# Point mutations in a minibinder against a Roadblock/LAMTOR2 domain protein

Target, a Roadblock/LAMTOR2 domain-containing protein from Euryarchaeota: MKEVIERLVKDSPIYLSILVDRKEGLPVLSSQEGEVDIEKVSAYFASAVDEIIKATQCCETGDTVEEVLVTTSNNYVILNPIGERFVLVSILERGENLGIASLMSKRCASKLLGRLEERW

Starting minibinder, 85 residues: NEEDEELEKDFKELWEAFEIAFEAVKRLVAEGKIPPQTEFEIGALAAYAAQKFNNGKYESAKSLIEDVLEDIEELEEFVEEKVNQ

Computed backbone of the complex, before any changes:
């Protein structure tokens, strides 16, 4: 699993990717250590993703959240829910190719889902 | 250097395989078996691999085009299983 996340960062514009357990609000795997407070980032995005999912469910469209994009002054943050328990958090700089980052993070999330279902 | 020459050769061979496989993807779209969005996404990833290659990022380019070929193979297997149901 860590190799899938490391390849995402190596081969795409994404410079940080974190697999987060949404139930515990804790990082499971990260492409980096020590430069960012990974634990706080994981806790806040886990909570935020859960609230966004609840909000879309209130719309009663029958949809599933596939991607949340956060655009900041310097970065994009891509959140890909993985089943009901996980979320992939990926960060890239503004000015990088967002379209490719979105495609590759979606592909990574799908691979992680398959691996996580085999273990859980 | 010799390592880069090997990677460059590997990418070119994989790209030729991709060109053949991508024609099959286009055919599946034309037959209505997969959505056009799938062809677009496969094509976009392959184009990104080519961009990496043109920028001298041979290891990353090779890794990306190998992933694209794997995705096409999985797509073809999925479609074949669906047709046989």
């Amino acid at each position: 699993m860590k190799e899938v996340i490391e390849r995402l960062v190596k081969d795409s514009p994404i410079y940080l990717s974190i697999l987060v357990d949404r139930k515990e609000g804790l990082p499971v795997l990260s492409s980096q250590e020590g430069e960012v407070d990974i634990e706080k980032v994981s806790a806040y995005f886990a909570s935020a993703v859960d609230e966004i999912i609840k909000a879309t469910q209130c719309c009663e469209t029958g949809d599933t959240v596939e991607e949340v994009l956060v655009t900041t002054s310097n970065n994009y943050v891509i959140l890909n829910p993985i089943g009901e328990r996980f979320v992939l958090v990926s960060i890239l700089e503004r000015g990088e190719n967002l379209g490719i980052a979105s495609l590759m993070s979606k592909r990574c999330a799908s691979k992680l889902l398959g691996r996580l279902e085999e273990r859980w | 250097n010799e390592e880069d020459e090997e990677l460059e050769k590997d990418f070119k061979e994989l790209w030729e395989a991709f060109e053949i496989a991508f024609e099959a993807v286009k055919r599946l779209v034309a037959e209505g078996k997969i959505p056009p969005q799938t062809e677009f996404e496969i094509g976009a990833l392959a184009a990104y691999a080519a961009q990496k290659f043109n920028n001298g990022k041979y290891e990353s380019a090779k890794s990306l085009i190998e992933d694209v070929l794997e995705d096409i193979e999985e797509l073809e297997e999925f479609v074949e299983e669906k047709v046989n149901q």

The site on the target is mostly helical. Ile100, Leu103 and Met104 form a hydrophobic patch that meets helix 2 of the binder, while the charged Arg7, Lys10, Asp11 and Arg107 face helix 3. All structures and binding outcomes described here are computed predictions, not measurements. Each mutant is compared with the parent, the best design up to that point.

## Asp67Tyr

Binder Asp67, in helix 3, forms salt bridges with target Arg7 and Arg107, plus a backbone hydrogen bond with the latter. The model suggests that Asp67Tyr leaves affinity about where it was.

The tyrosine lies against target Arg7 and Met104, and binder Glu70 gains a salt bridge to Arg7. Meanwhile, the links from binder Glu59, Ser60 and Ser63 to target Lys10, Asp11 and Arg7, respectively, disappear. Gains and losses appear to cancel, and the parent keeps Asp67.

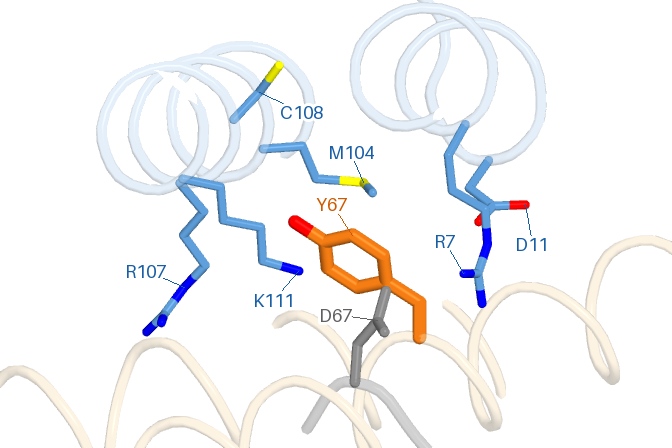
Asp67Tyr, with the old side chain in gray, the new one in orange and target residues, including Arg7, Met104 and Arg107, in blue. Only one of the repeated predictions is pictured each time, with dashes for its possible hydrogen bonds; a bond that most other predictions lack is treated as absent in the text.

## Tyr48Ala

Binder Tyr48, in helix 2, rests against target Ile100 and Met104. The Tyr48Ala mutant is predicted to bind far less strongly.

The model cannot place it reliably on the target. Cutting the ring back to a methyl group probably leaves this part of the hydrophobic patch uncovered.

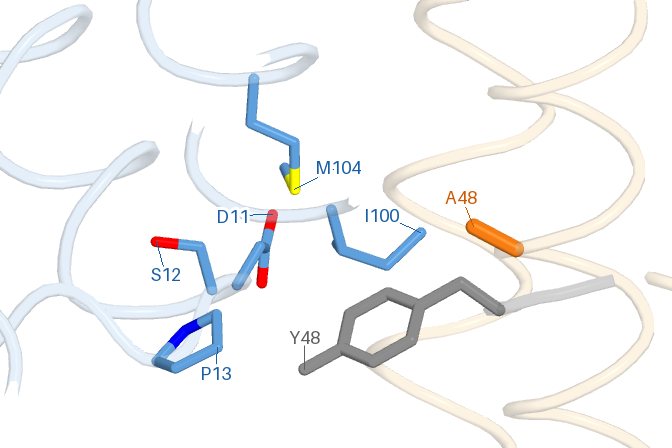
Tyr48Ala beside target Pro13, Ile100 and Met104.

## Leu45Trp

Binder Leu45, a turn earlier in helix 2, contacts target Leu103. Should the binder carry Leu45Trp, its affinity is expected to fall sharply.

No dependable bound arrangement emerges. Tryptophan is hydrophobic too, so the likely problem is size: its rigid indole may not fit where leucine does.

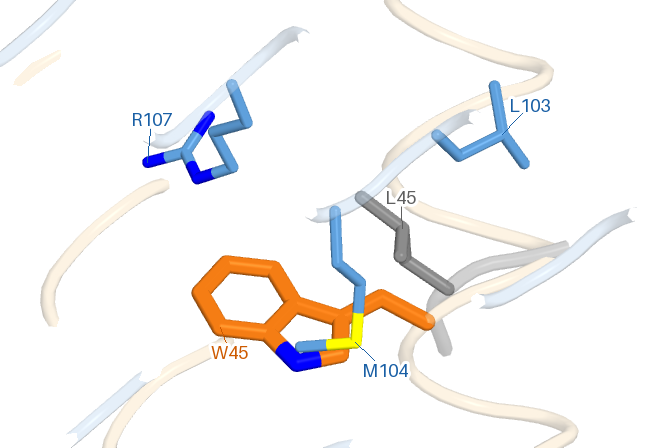
Leu45Trp with target Leu103, Met104 and Arg107.

## Leu64Ile

Binder Leu64, in helix 3, touches target Asp11 and Met104. The predicted effect of Leu64Ile is that binding gets stronger.

Isoleucine stays against Asp11 but loses Met104, so the contacts do not explain the gain. Moving the branch closer to the backbone may let the neighboring surfaces settle together better. This mutant becomes the parent.

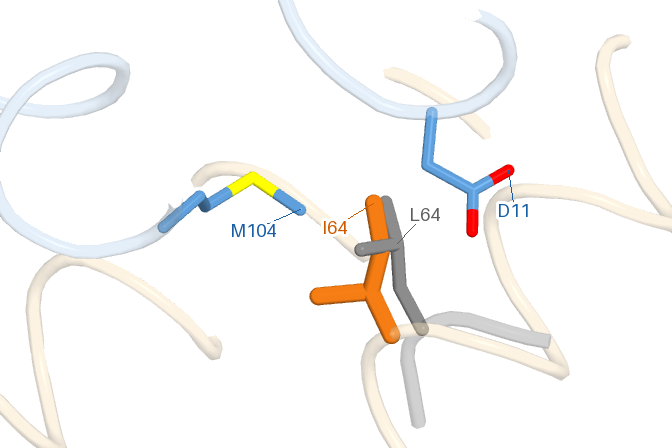
Leu64Ile next to target Asp11 and Met104.

## Tyr48Leu

In the new parent, binder Tyr48 reaches Pro13, in a target loop, as well as Ile100 and Met104. With Tyr48Leu introduced, computed affinity falls steeply.

The binder's position becomes uncertain. Leucine is nonpolar but shorter than tyrosine and not flat, which suggests that hydrophobicity alone is insufficient here.

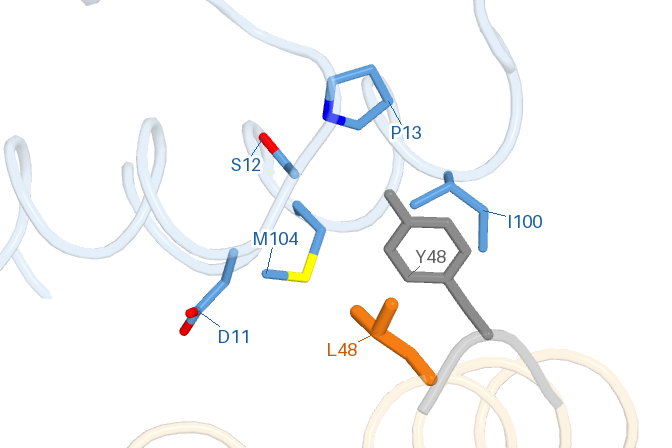
Tyr48Leu near target Pro13, Ile100 and Met104.

## Glu59Asp

Binder Glu59, in helix 3, forms a salt bridge with target Lys10. The model suggests that Glu59Asp leaves affinity higher than before.

Aspartate keeps that bridge and also pairs with target Arg7. The charge is unchanged, so the benefit probably comes from placement, with the shorter side chain holding its carboxylate within reach of both basic residues. Asp59 joins Ile64 in the parent.

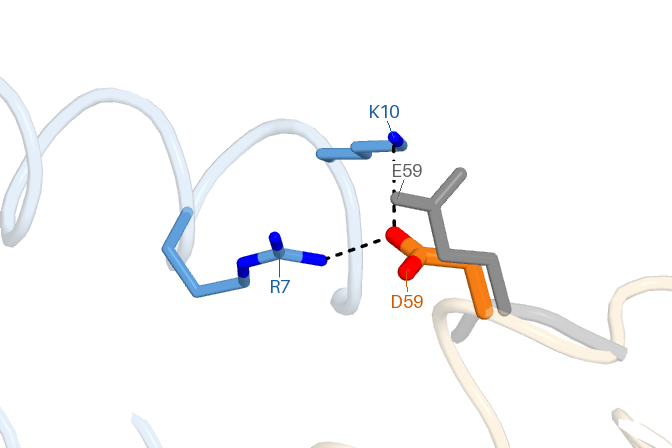
Glu59Asp with target Arg7 and Lys10.

## Glu41Tyr

Binder Glu41, in helix 2, lies against target Leu103 and forms a salt bridge with Lys106. The Glu41Tyr mutant is predicted to bind less strongly.

Tyrosine still touches Leu103, but as a neutral residue it gives up the bridge. That loss, or the added bulk, may account for the decline, and the parent retains Glu41.

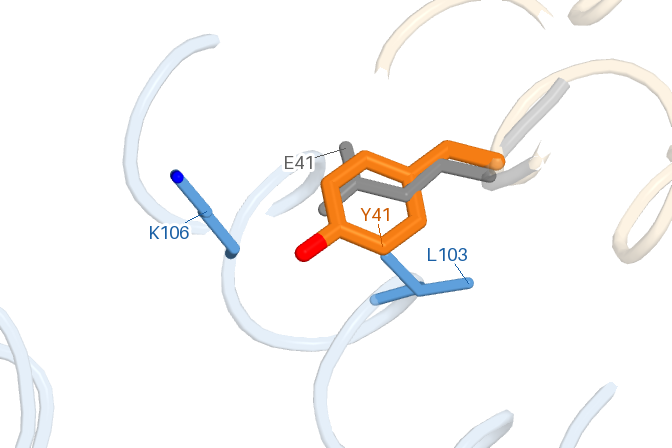
Glu41Tyr beside target Leu103 and Lys106.

## Tyr48Ile

The parent's Tyr48 covers target Ile100 and Met104. Should the binder carry Tyr48Ile, its affinity is expected to drop a long way.

The model finds no convincing complex. A compact side chain branched at the beta carbon presumably cannot span the surface that the ring covers.

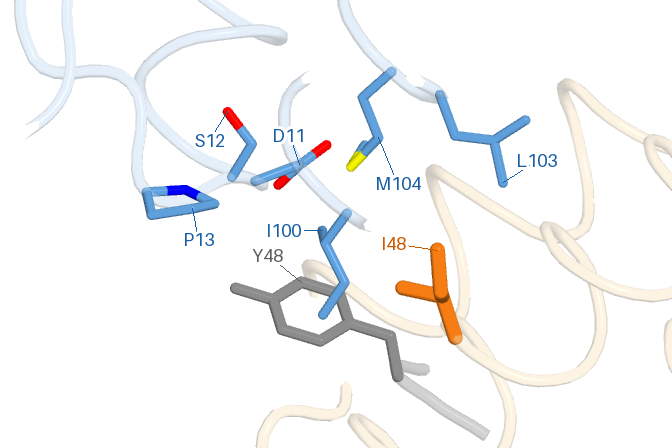
Tyr48Ile with target Pro13, Ile100, Leu103 and Met104.

## Ala44Val

Binder Ala44, in helix 2, only grazes target Ile100 and Leu103. The modelled effect of Ala44Val is that binding gets weaker.

Valine makes fuller contact with Leu103, but more contact need not mean a better fit. Its extra methyl groups may crowd the interface, and valine also favors helices less than alanine does. Ala44 stays.

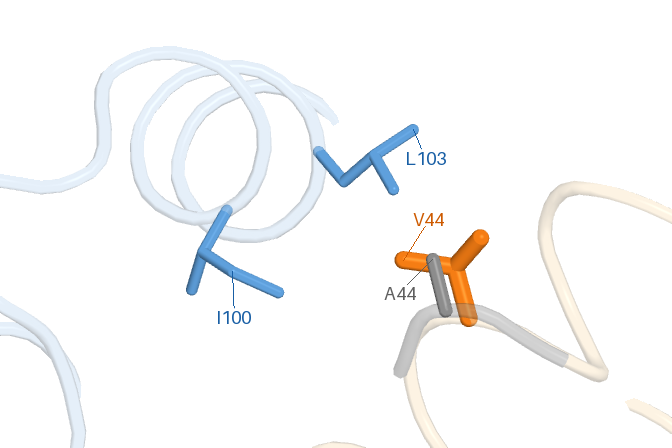
Ala44Val next to target Ile100 and Leu103.

## Tyr48Leu in the Asp59 background

Leucine again replaces binder Tyr48, which contacts target Ile100 and Met104, this time in a parent carrying Asp59. With Tyr48Leu introduced, predicted affinity falls sharply.

As before, no reliable binding mode appears. The improved charge pairing on helix 3 apparently cannot make up for losing the ring on helix 2.

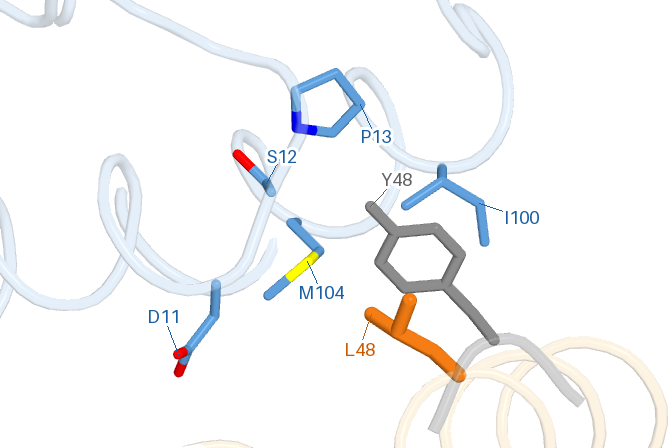
Tyr48Leu with target Asp11, Ser12, Pro13, Ile100 and Met104.

## Lys52Ser

Binder Lys52, in helix 2, makes only glancing contact with target Lys10 and Asp11. The model suggests that Lys52Ser leaves affinity essentially unchanged.

Serine has no consistent contact with the target. The lysine seems to contribute little, perhaps because it sits near both a like and an opposite charge. The mutation is not carried forward.

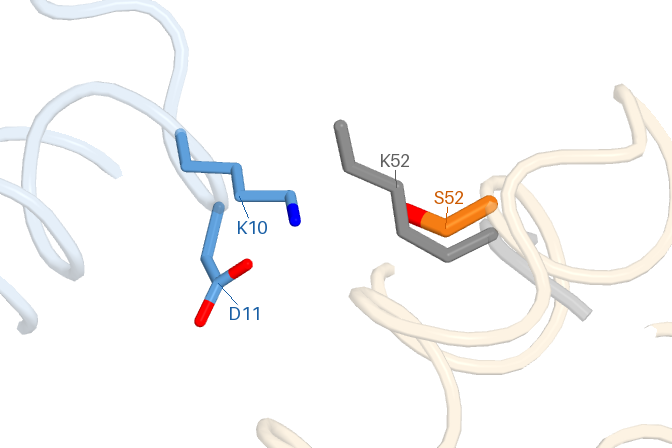
Lys52Ser with target Lys10 and Asp11.

## Tyr48Thr

Threonine replaces binder Tyr48, whose ring sits against target Ile100 and Met104. The Tyr48Thr mutant is expected to bind much less strongly.

Its placement on the target is unresolved. Small and partly polar, threonine probably offers these nonpolar side chains too little surface.

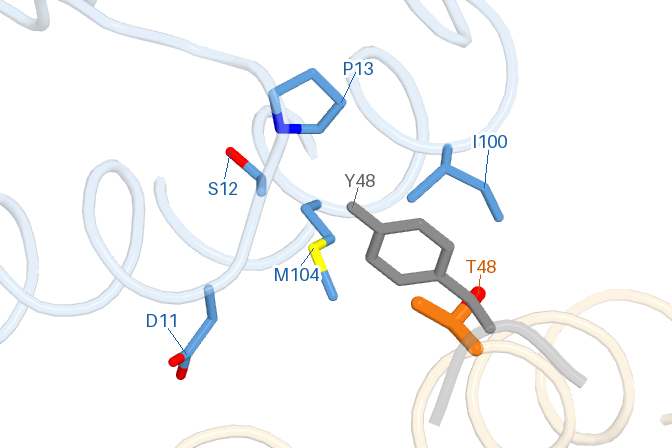
Tyr48Thr near target Pro13, Ile100 and Met104.

## Glu41Val

Binder Glu41 touches target Leu103 while pairing with the charge of Lys106. Should the binder carry Glu41Val, its affinity is predicted to fall greatly.

Unlike Glu41Tyr, this mutant has no well-defined bound position. Both mutations remove the charge, but valine may also be too short to preserve the Leu103 contact, which would explain its larger penalty.

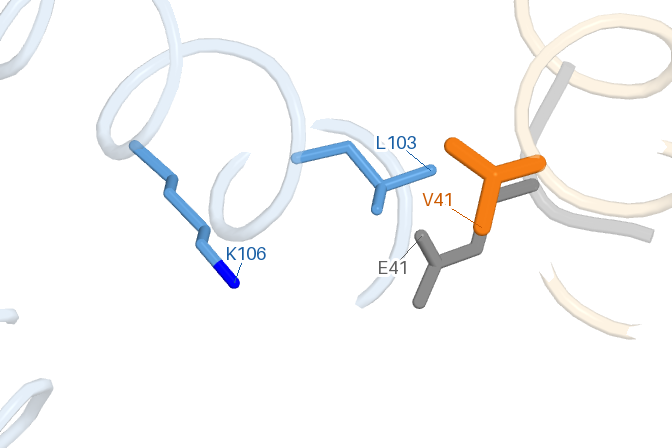
Glu41Val with target Leu103 and Lys106.

## Ser60Ala

Binder Ser60, in helix 3, sits against target Asp11 and hydrogen bonds to it. The computed effect of Ser60Ala is that binding gets much weaker.

Alanine merely brushes Asp11. Since the mutation removes only a hydroxyl, the lost hydrogen bond is the likely cause: a carboxylate at an interface needs polar partners to replace the water it sheds.

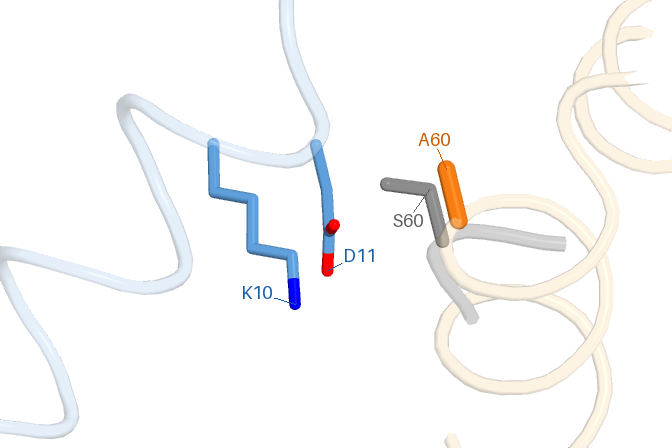
Ser60Ala beside target Lys10 and Asp11.

## Tyr48Arg

Arginine takes the place of binder Tyr48, the partner of target Ile100 and Met104. With Tyr48Arg introduced, modelled affinity drops steeply.

No trustworthy complex results. Arginine has ample length, but it is flexible and ends in a charge that is probably costly to bury against this patch.

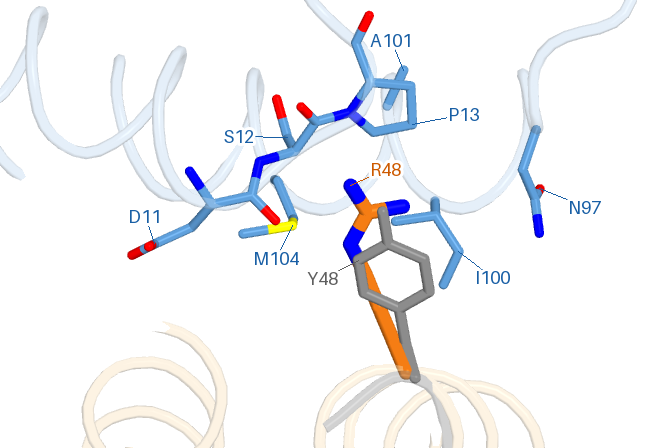
Tyr48Arg, laid onto the parent's pose, with target Pro13, Asn97, Ile100 and Met104.

## Glu70Asp

In the current parent, Glu70 of helix 3 forms a salt bridge with target Arg107. The model suggests that Glu70Asp leaves affinity about where it was.

The shorter aspartate hardly reaches Arg107. This bridge appears dispensable, possibly because binder Asp71 also pairs with that arginine. The parent keeps Glu70.

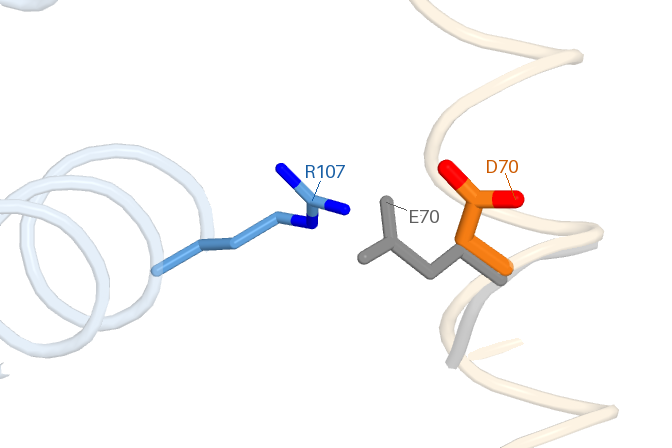
Glu70Asp next to target Arg107.

## Phe40Ile

Binder Phe40 belongs to helix 2 but makes no persistent contact with the target. The Phe40Ile mutant is predicted to bind about as strongly as the parent.

Isoleucine does not engage the target either, consistent with a position outside the interface. Phe40 is retained.

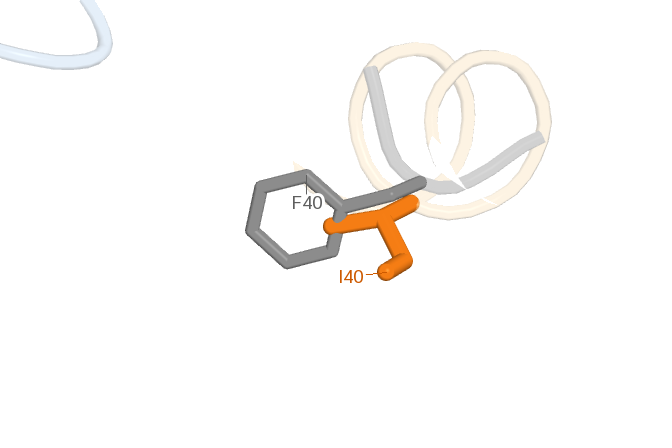
Phe40Ile, with no target residue close enough to be drawn.

## Tyr48Met

Methionine replaces binder Tyr48 where it meets target Ile100 and Met104. Should the binder carry Tyr48Met, its affinity is expected to fall far below the parent's.

The model does not settle on a bound orientation. Even a long hydrophobic side chain is no substitute, which points to a need for tyrosine's broad, rigid ring or possibly its hydroxyl.

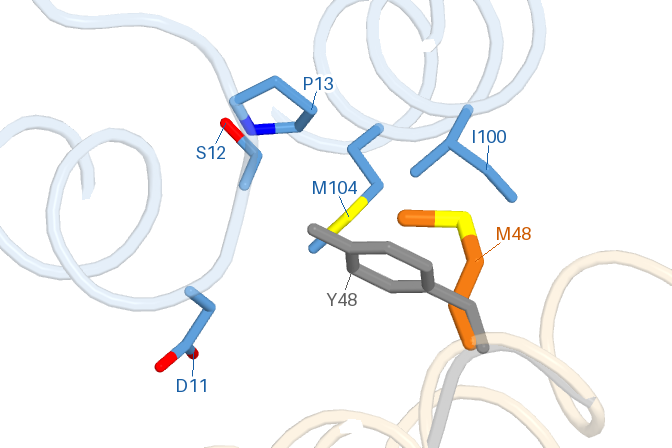
Tyr48Met, laid onto the parent's pose, with target Pro13, Ile100 and Met104.

## Asp71Gln

Binder Asp71, in helix 3, lies against target Arg107 and forms a salt bridge with it. The predicted effect of Asp71Gln is that binding gets much stronger.

Glutamine stays in contact with Arg107 without the bridge. Elsewhere, binder Glu74 now pairs with Arg107, and binder Asp67 with target Lys111. Removing one charge from a crowded acidic stretch may ease repulsion and let the remaining carboxylates find better partners. The mutation is kept.

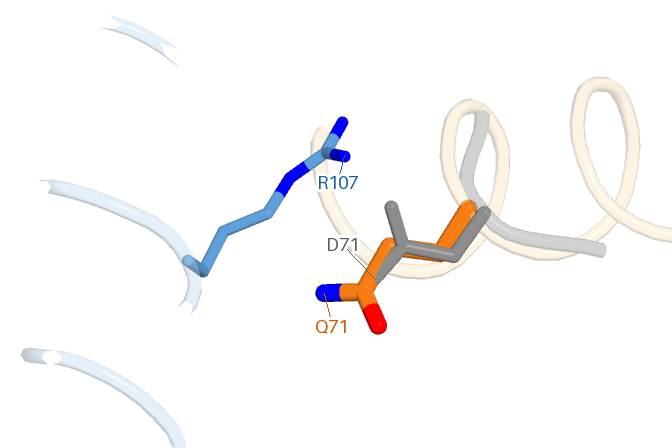
Asp71Gln beside target Arg107.

## Leu64Ile, Glu59Asp and Asp71Gln combined

The best design carries these three mutations, all in helix 3. It is predicted to bind far more strongly than the starting design, and its interface is modelled with confidence.

Final sequence: NEEDEELEKDFKELWEAFEIAFEAVKRLVAEGKIPPQTEFEIGALAAYAAQKFNNGKYDSAKSIIEDVLEQIEELEEFVEEKVNQ

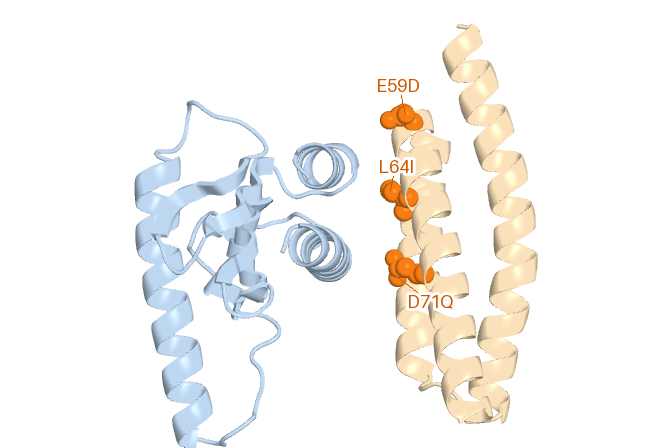
The final complex, with the target in pale blue, the binder in pale orange and the side chains changed by Glu59Asp, Leu64Ile and Asp71Gln as orange spheres.

## What the target wants from a binder

On binder helix 2, the predictions favor a close fit to the hydrophobic patch, with Tyr48 over target Pro13, Ile100 and Met104, and Leu45 against Leu103 and Met104. Every replacement tried for Tyr48 is heavily penalized, although other aromatic residues are untested. Tryptophan at 45 and valine at 44 are best avoided, probably because space is limited. Position 41 does better with glutamate than with tyrosine or valine, though the final design keeps only its Leu103 contact, so the bridge to Lys106 may not be essential.

On binder helix 3, the predictions favor well-placed polar groups. Ser60 and Ser63 hydrogen bond to target Asp11, and the Ser60 hydroxyl in particular should stay. Isoleucine is preferred to leucine at 64, and a short acid at 59 reaches both target Arg7 and Lys10. Opposite target Arg107 and Lys111, the favored arrangement is a neutral glutamine at 71 among the acids at 67, 70 and 74, which suggests that where negative charges sit matters more than how many the binder carries.